# Shaping a minibinder against a bacterial acylphosphatase

The target, a bacterial acylphosphatase: MKKHFKIKITGRVQGVWYRGSMQKKARQLGLSGFVRNETDGSVYAEAEGEEGKIKELVEWCRHGPELAKVEKVEVQEGAICEYMSFDILR

The starting design, an 85-residue minibinder: QKFYEKFKEEPEEFLKLLEKARKKAKDEEEKIILYFLYLKAQGDYAHAEESLIEHPEYFELVEDALDDRSEEFKKFIERVKKRLQ

On the target, the site takes in loop residues Gln14, Gly15, Val16, Trp17, Thr39, Glu66, Leu67 and Arg90, helix residues Arg19, Gly20 and Lys24, and strand residues Arg12, Asn37, Glu38 and Ile88.

Every structure and binding effect here comes from computation, so each is an informed guess rather than a measurement. Each round mutates the running best, beginning with the starting design, which has no reliably modelled position on the target.

## The loop after helix 4

Q: Is D67P, in this binder loop, predicted to make a stronger binder?

A: No, a weaker one. Proline restricts the backbone and removes its NH group, but neither version docks convincingly, so contacts cannot explain the loss.

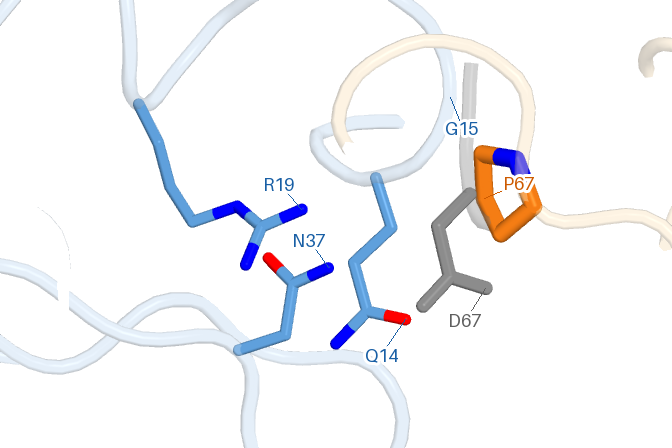
D67P near the target's Gln14, Gly15, Arg19 and Asn37, with the old side chain gray, the new one orange and target residues blue. These views use one predicted model apiece and draw its polar contacts as dashes; the text counts only contacts that most of the models share.

Q: With F14Y in helix 1 and R69D in the loop, is modelled binding more or less avid?

A: About equally avid. Adding a hydroxyl and reversing a charge leave the placement uncertain, and the starting design stays.

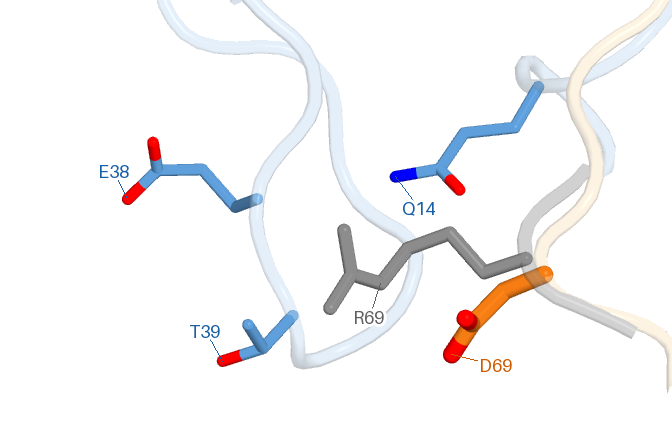
R69D beside the target's Gln14, Glu38 and Thr39.

Q: What does R69N do to predicted affinity?

A: Affinity increases, and this becomes the running best. The binder now takes a defined position, with Asn69 hydrogen-bonding to the target's Gln14 and the backbone of its Glu38. A neutral amide both donates and accepts hydrogen bonds, which probably suits these partners.

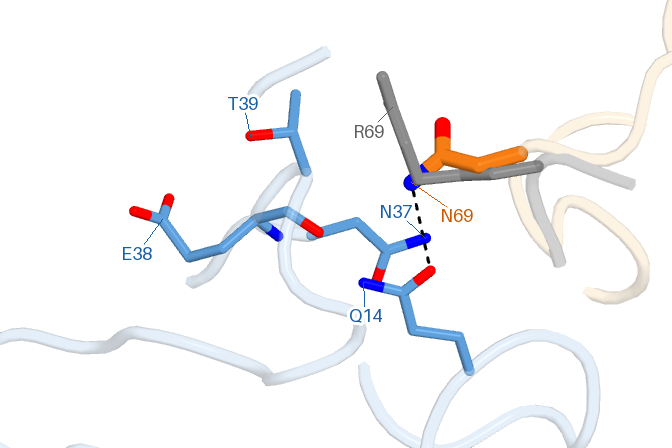
R69N with the target's Gln14, Asn37, Glu38 and Thr39.

## The helices and the adjoining loop

Q: How does E30D, in helix 2, affect the computed favourability of binding?

A: It goes down. Glu30 lies against the target's Trp17, whereas the shorter Asp30 hydrogen-bonds to it and forms a salt bridge with the target's Lys24. The binder's Leu61 also gains contact with Trp17. These additions do not pay off, perhaps because the ring prefers nonpolar cover to a close carboxylate.

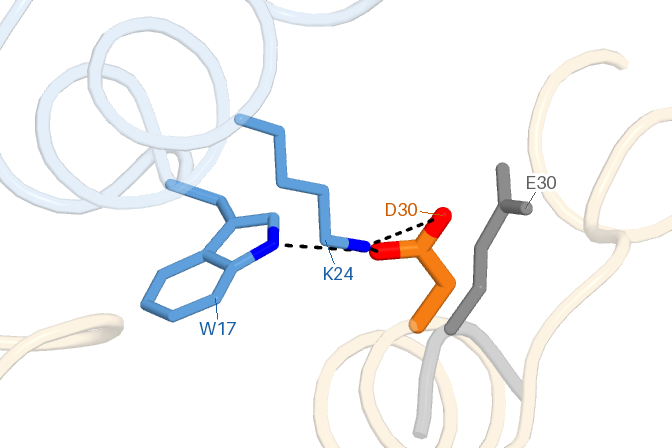
E30D beside the target's Trp17 and Lys24.

Q: Would E63K, in helix 4, be a step backward?

A: Yes, predicted binding worsens. Glu63 only grazes the target's Arg19, yet with lysine the placement becomes uncertain. A positive charge may be unwelcome near that arginine.

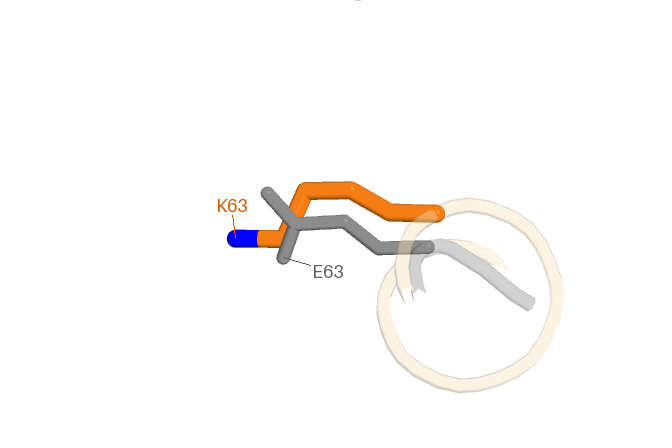
E63K, with no target residue close enough to draw.

Q: Do F3Y in helix 1, plus E60F and E63K in helix 4, make a stronger binder?

A: No, a far weaker one is predicted, with no reliable docking. In the running best, Phe3 rests on the target's Val16 and Glu60 pairs with its Arg90. The drop exceeds that of E63K alone, so the added hydroxyl, the removed acid or both probably contribute.

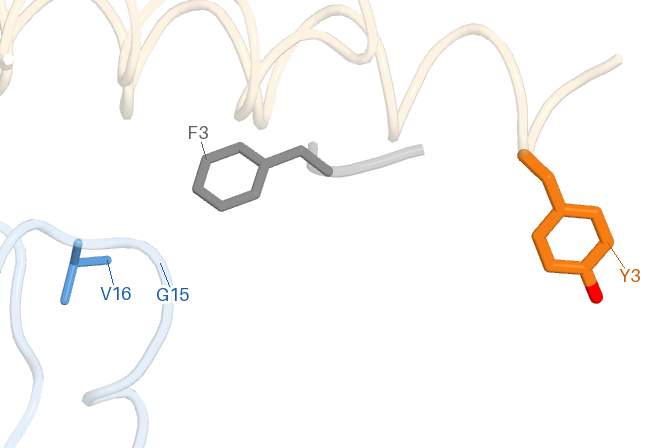
F3Y near the target's Gly15 and Val16, with the variant laid onto the earlier design's pose.

Q: Is the loop variant D67Q expected to bind more or less avidly?

A: Less avidly. Gln67 keeps Asp67's backbone hydrogen bonds to the target's Gly15 and Asn37 and adds a bond to its Arg19. The binder's Lys20 also pairs with the target's Glu66. However, Asn69 loses its bond to the target's Gln14, which may outweigh the gains.

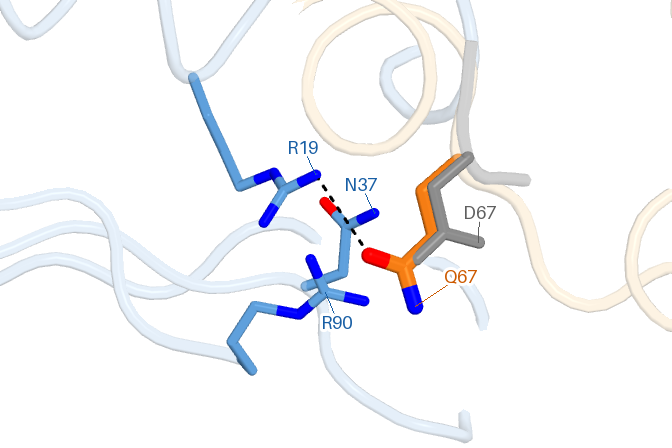
D67Q with the target's Arg19, Asn37 and Arg90.

Q: What is the effect of F14Q, in helix 1, on modelled affinity?

A: Nothing discernible, so Phe14 stays. The ring touches the target's Arg12 and Leu67, while glutamine reaches only Leu67. Other changes seem to cancel out: the binder's Leu17, Ala21 and Lys40 gain contacts with the target's Leu67, Glu66 and Gly15 respectively, while Phe7 loses the target's Arg12 and Glu60 its salt bridge to Arg90.

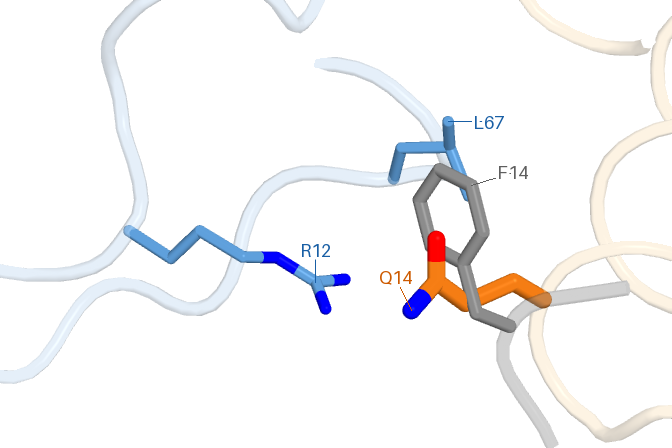
F14Q beside the target's Arg12 and Leu67.

Q: How do L17Y in helix 1 and N69H in the loop affect the computed favourability of binding?

A: It falls steeply, and the docking becomes unreliable. Tyrosine adds bulk where the binder's Leu17 just brushes the target's Glu66 and Leu67, while histidine replaces the hydrogen-bonding amide of Asn69. Either could be responsible.

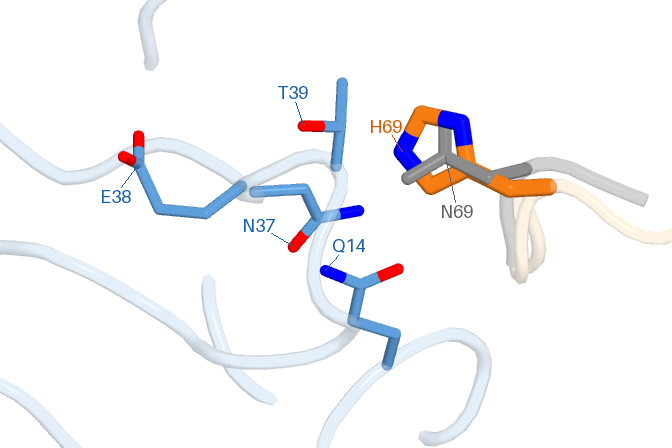
N69H with the target's Gln14, Asn37, Glu38 and Thr39.

Q: Would N69Q be a step backward?

A: No, the prediction is more like standing still, and Asn69 stays. Glutamine makes the same hydrogen bonds to the target's Gln14 and Glu38 backbone, suggesting that the amide matters more than the exact length.

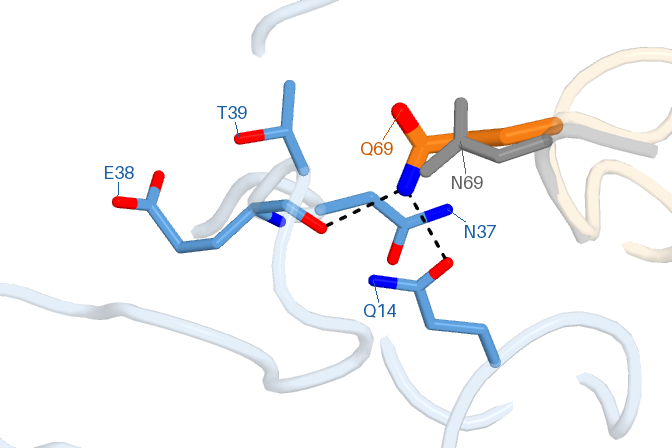
N69Q with the target's Gln14, Asn37, Glu38 and Thr39.

## Helix 4 and its neighbours

Q: Do E60W and L66N, both in helix 4, make a stronger binder?

A: No, predicted binding is far weaker, with no settled placement. Tryptophan cannot keep Glu60's salt bridge to the target's Arg90, and asparagine puts a polar group where Leu66 skims the target's Gly15. Their effects cannot be separated.

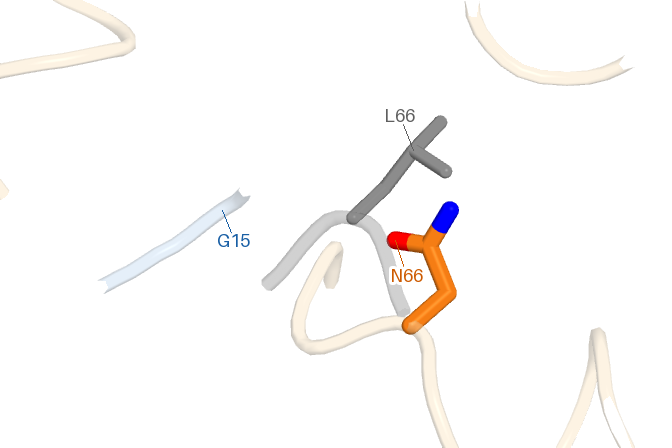
L66N near the target's Gly15.

Q: With E30K and D67Q together, is modelled binding more or less avid?

A: Much less avidly bound is how the model leaves it, without a dependable position. D67Q alone costs less, so Lys30 probably adds harm. It puts a positive charge where Glu30 covers the target's Trp17, close to the target's likewise positive Lys24.

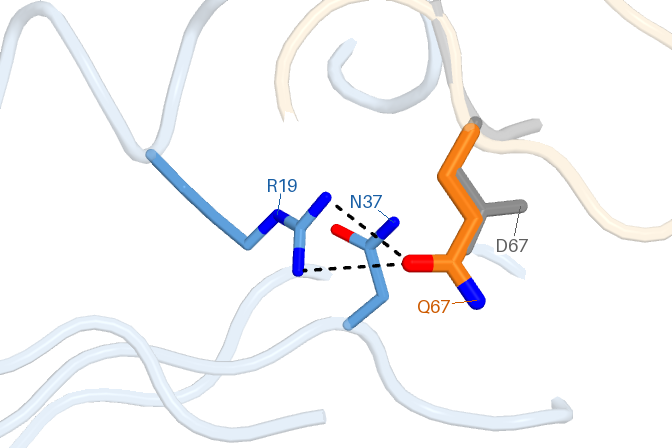
D67Q beside the target's Arg19 and Asn37.

Q: What do E10M in helix 1, plus D64S and A65Q in helix 4, do to predicted affinity?

A: Affinity decreases sharply, and the docking is no longer trustworthy. Glu10 has no lasting target contact, but Asp64 forms a salt bridge with the target's Arg90 and a backbone hydrogen bond to its Arg19. Ala65 nestles against the target's Trp17, bonded backbone to backbone. Losing the acid or enlarging the alanine could each hurt.

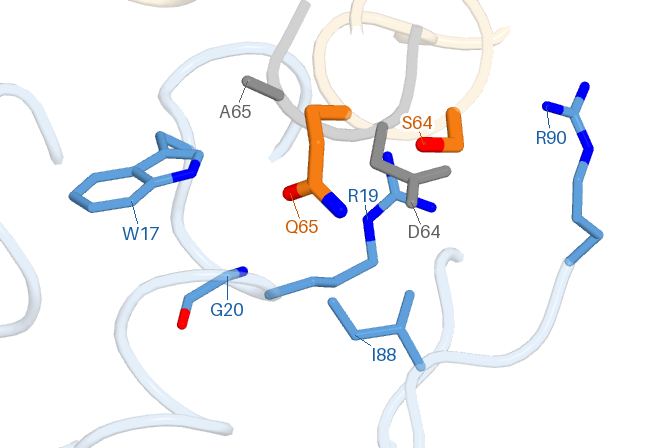
A65Q and D64S with the target's Trp17, Arg19, Gly20, Ile88 and Arg90.

Q: How does A65Q alone affect the computed favourability of binding?

A: It drops steeply, so this mutation is enough to unsettle the complex. With the backbone so close to the target's Trp17, there is probably room for alanine's methyl but not for glutamine.

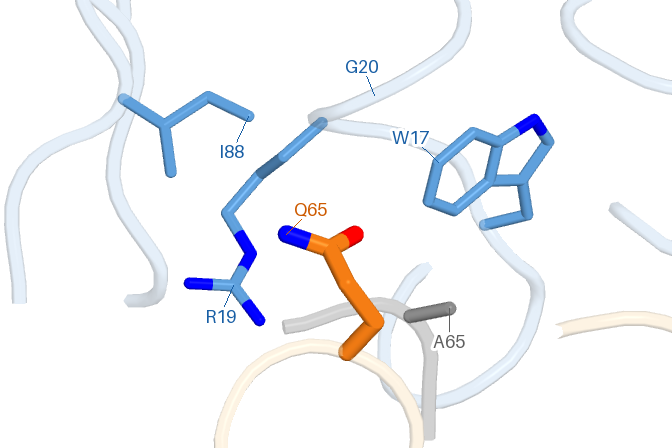
A65Q with the target's Trp17, Arg19, Gly20 and Ile88.

## Helix 2 and the surrounding bundle

Q: Would L34F in helix 2, with L66G in helix 4, be a step backward?

A: No, a predicted step forward, and both are kept. Leu34 hardly reaches the target's Leu67, whereas Phe34 presses against both Leu67 and Trp17. The binder's Leu37 also settles on the target's Val16, while Gly66, like the leucine before it, only skims Gly15. Fuller hydrophobic cover is a plausible cause, though neither mutation is tested alone.

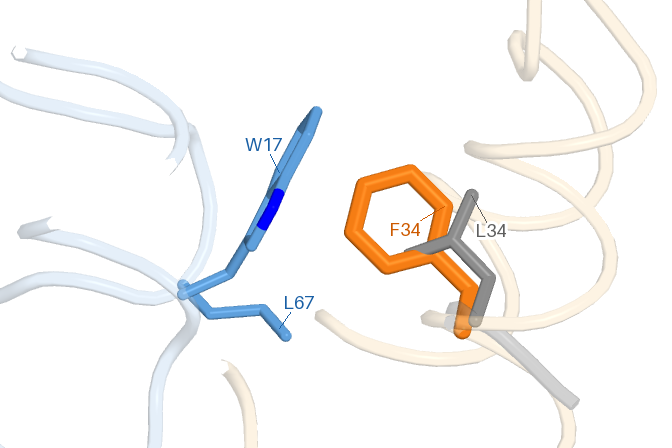
L34F with the target's Trp17 and Leu67.

Q: Do E30A in helix 2, I53V in helix 3 and D64E in helix 4 make a stronger binder?

A: Yes, stronger in the model, and the whole set carries forward. Ala30 keeps contact with the target's Trp17 without a charge, and the binder's Glu29 joins it there. Position 53 stays off the interface.

The longer Glu64 keeps its backbone bond to the target's Arg19 and moves its salt bridge from Arg90 to Arg19. It also lies against Arg19 and Ile88 and hydrogen-bonds to the Gly20 backbone. The binder's Glu60 loses the target's Arg90, so that pairing appears dispensable here. No single mutation can take the credit.

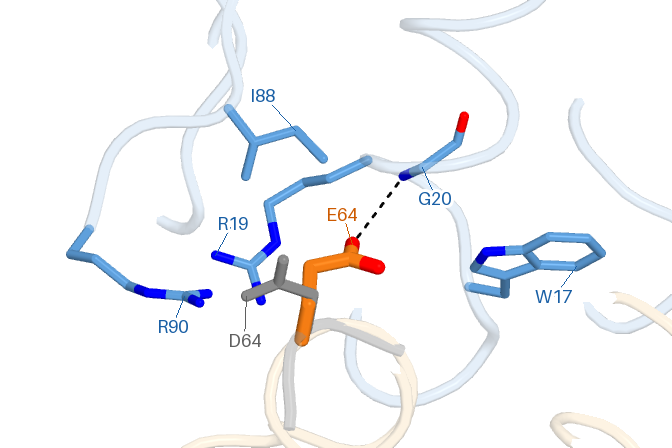
D64E with the target's Trp17, Arg19, Gly20, Ile88 and Arg90.

Q: Is S51Y, in helix 3, expected to bind more or less avidly?

A: More avidly, and it joins the running best. Neither serine nor tyrosine steadily touches the target here, so contacts do not explain the gain.

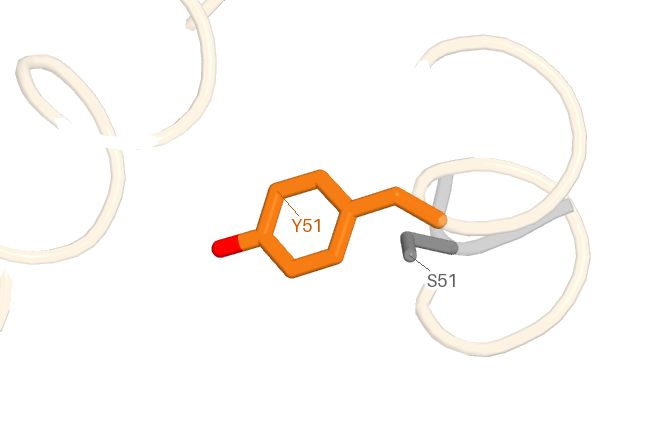
S51Y, with no target residue near enough to draw.

Q: What do A21V in helix 1 and E29Q in helix 2 do to modelled affinity?

A: Nothing discernible, and neither is kept. Val21 extends alanine's contact with the target's Glu66 to Leu67. Gln29 stays on the target's Trp17 but gives up Glu29's salt bridge to Lys24, and the binder's Leu37 slips off the target's Val16. Gains and losses may balance.

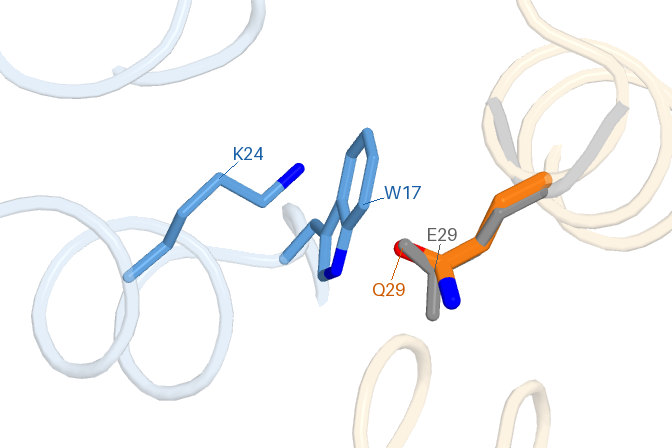
E29Q beside the target's Trp17 and Lys24.

Q: How do P11R in helix 1 and I33V in helix 2 affect the computed favourability of binding?

A: It goes up, and both are kept. Position 11 has no steady target contact either way. Val33, like isoleucine, rests on the target's Trp17, and the binder's Leu61 now reaches that ring too, while Glu9 loses a salt bridge to the target's Arg12. The smaller valine may let the helices close around Trp17, but Arg11 could also contribute indirectly.

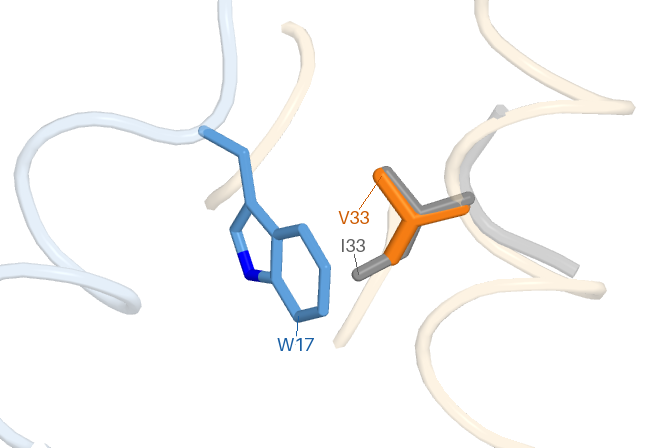
I33V against the target's Trp17.

## What this target wants

The best design overall carries P11R, E30A, I33V, L34F, S51Y, I53V, D64E, L66G and R69N. It is predicted to bind far better than the start, with a confidently modelled interface.

Its sequence: QKFYEKFKEEREEFLKLLEKARKKAKDEEAKIVFYFLYLKAQGDYAHAEEYLVEHPEYFELVEEAGDDNSEEFKKFIERVKKRLQ

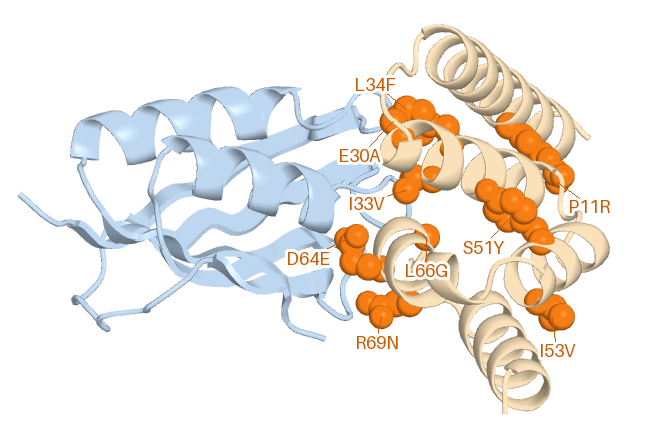
The final complex, with the target pale blue, the binder pale orange and side chains that differ from the start as orange spheres.

The predictions favor a largely nonpolar pocket for the target's Trp17, built from the binder's Ala30, Val33, Phe34, Leu61 and Ala65. At its rim, Glu29 touches the ring and pairs with the target's Lys24. The binder's Phe14, Leu18 and Phe34 cover the target's Leu67, while Phe14 and Leu37 cover its Val16, although position 14 tolerates glutamine.

On the polar side, they favor glutamate at binder position 64, reaching the target's Arg19, Gly20, Ile88 and Arg90. The backbone of Ala65 bonds to the target's Val16 and Trp17, and that of Asp67 to its Gly15 and Asn37. The binder's Asp68 rests on the target's Gln14, and position 69 does best with an amide, asparagine or glutamine, linking Gln14 to the Glu38 backbone.

They argue against bulk at binder position 65, lysine at 63, aspartate and probably lysine at 30, and proline or glutamine at 67. Aromatics at 60 appear only in combinations that fare badly, so their own effect is uncertain. Extra contacts alone are a poor guide, since E30D and D67Q both add some and still lower predicted affinity.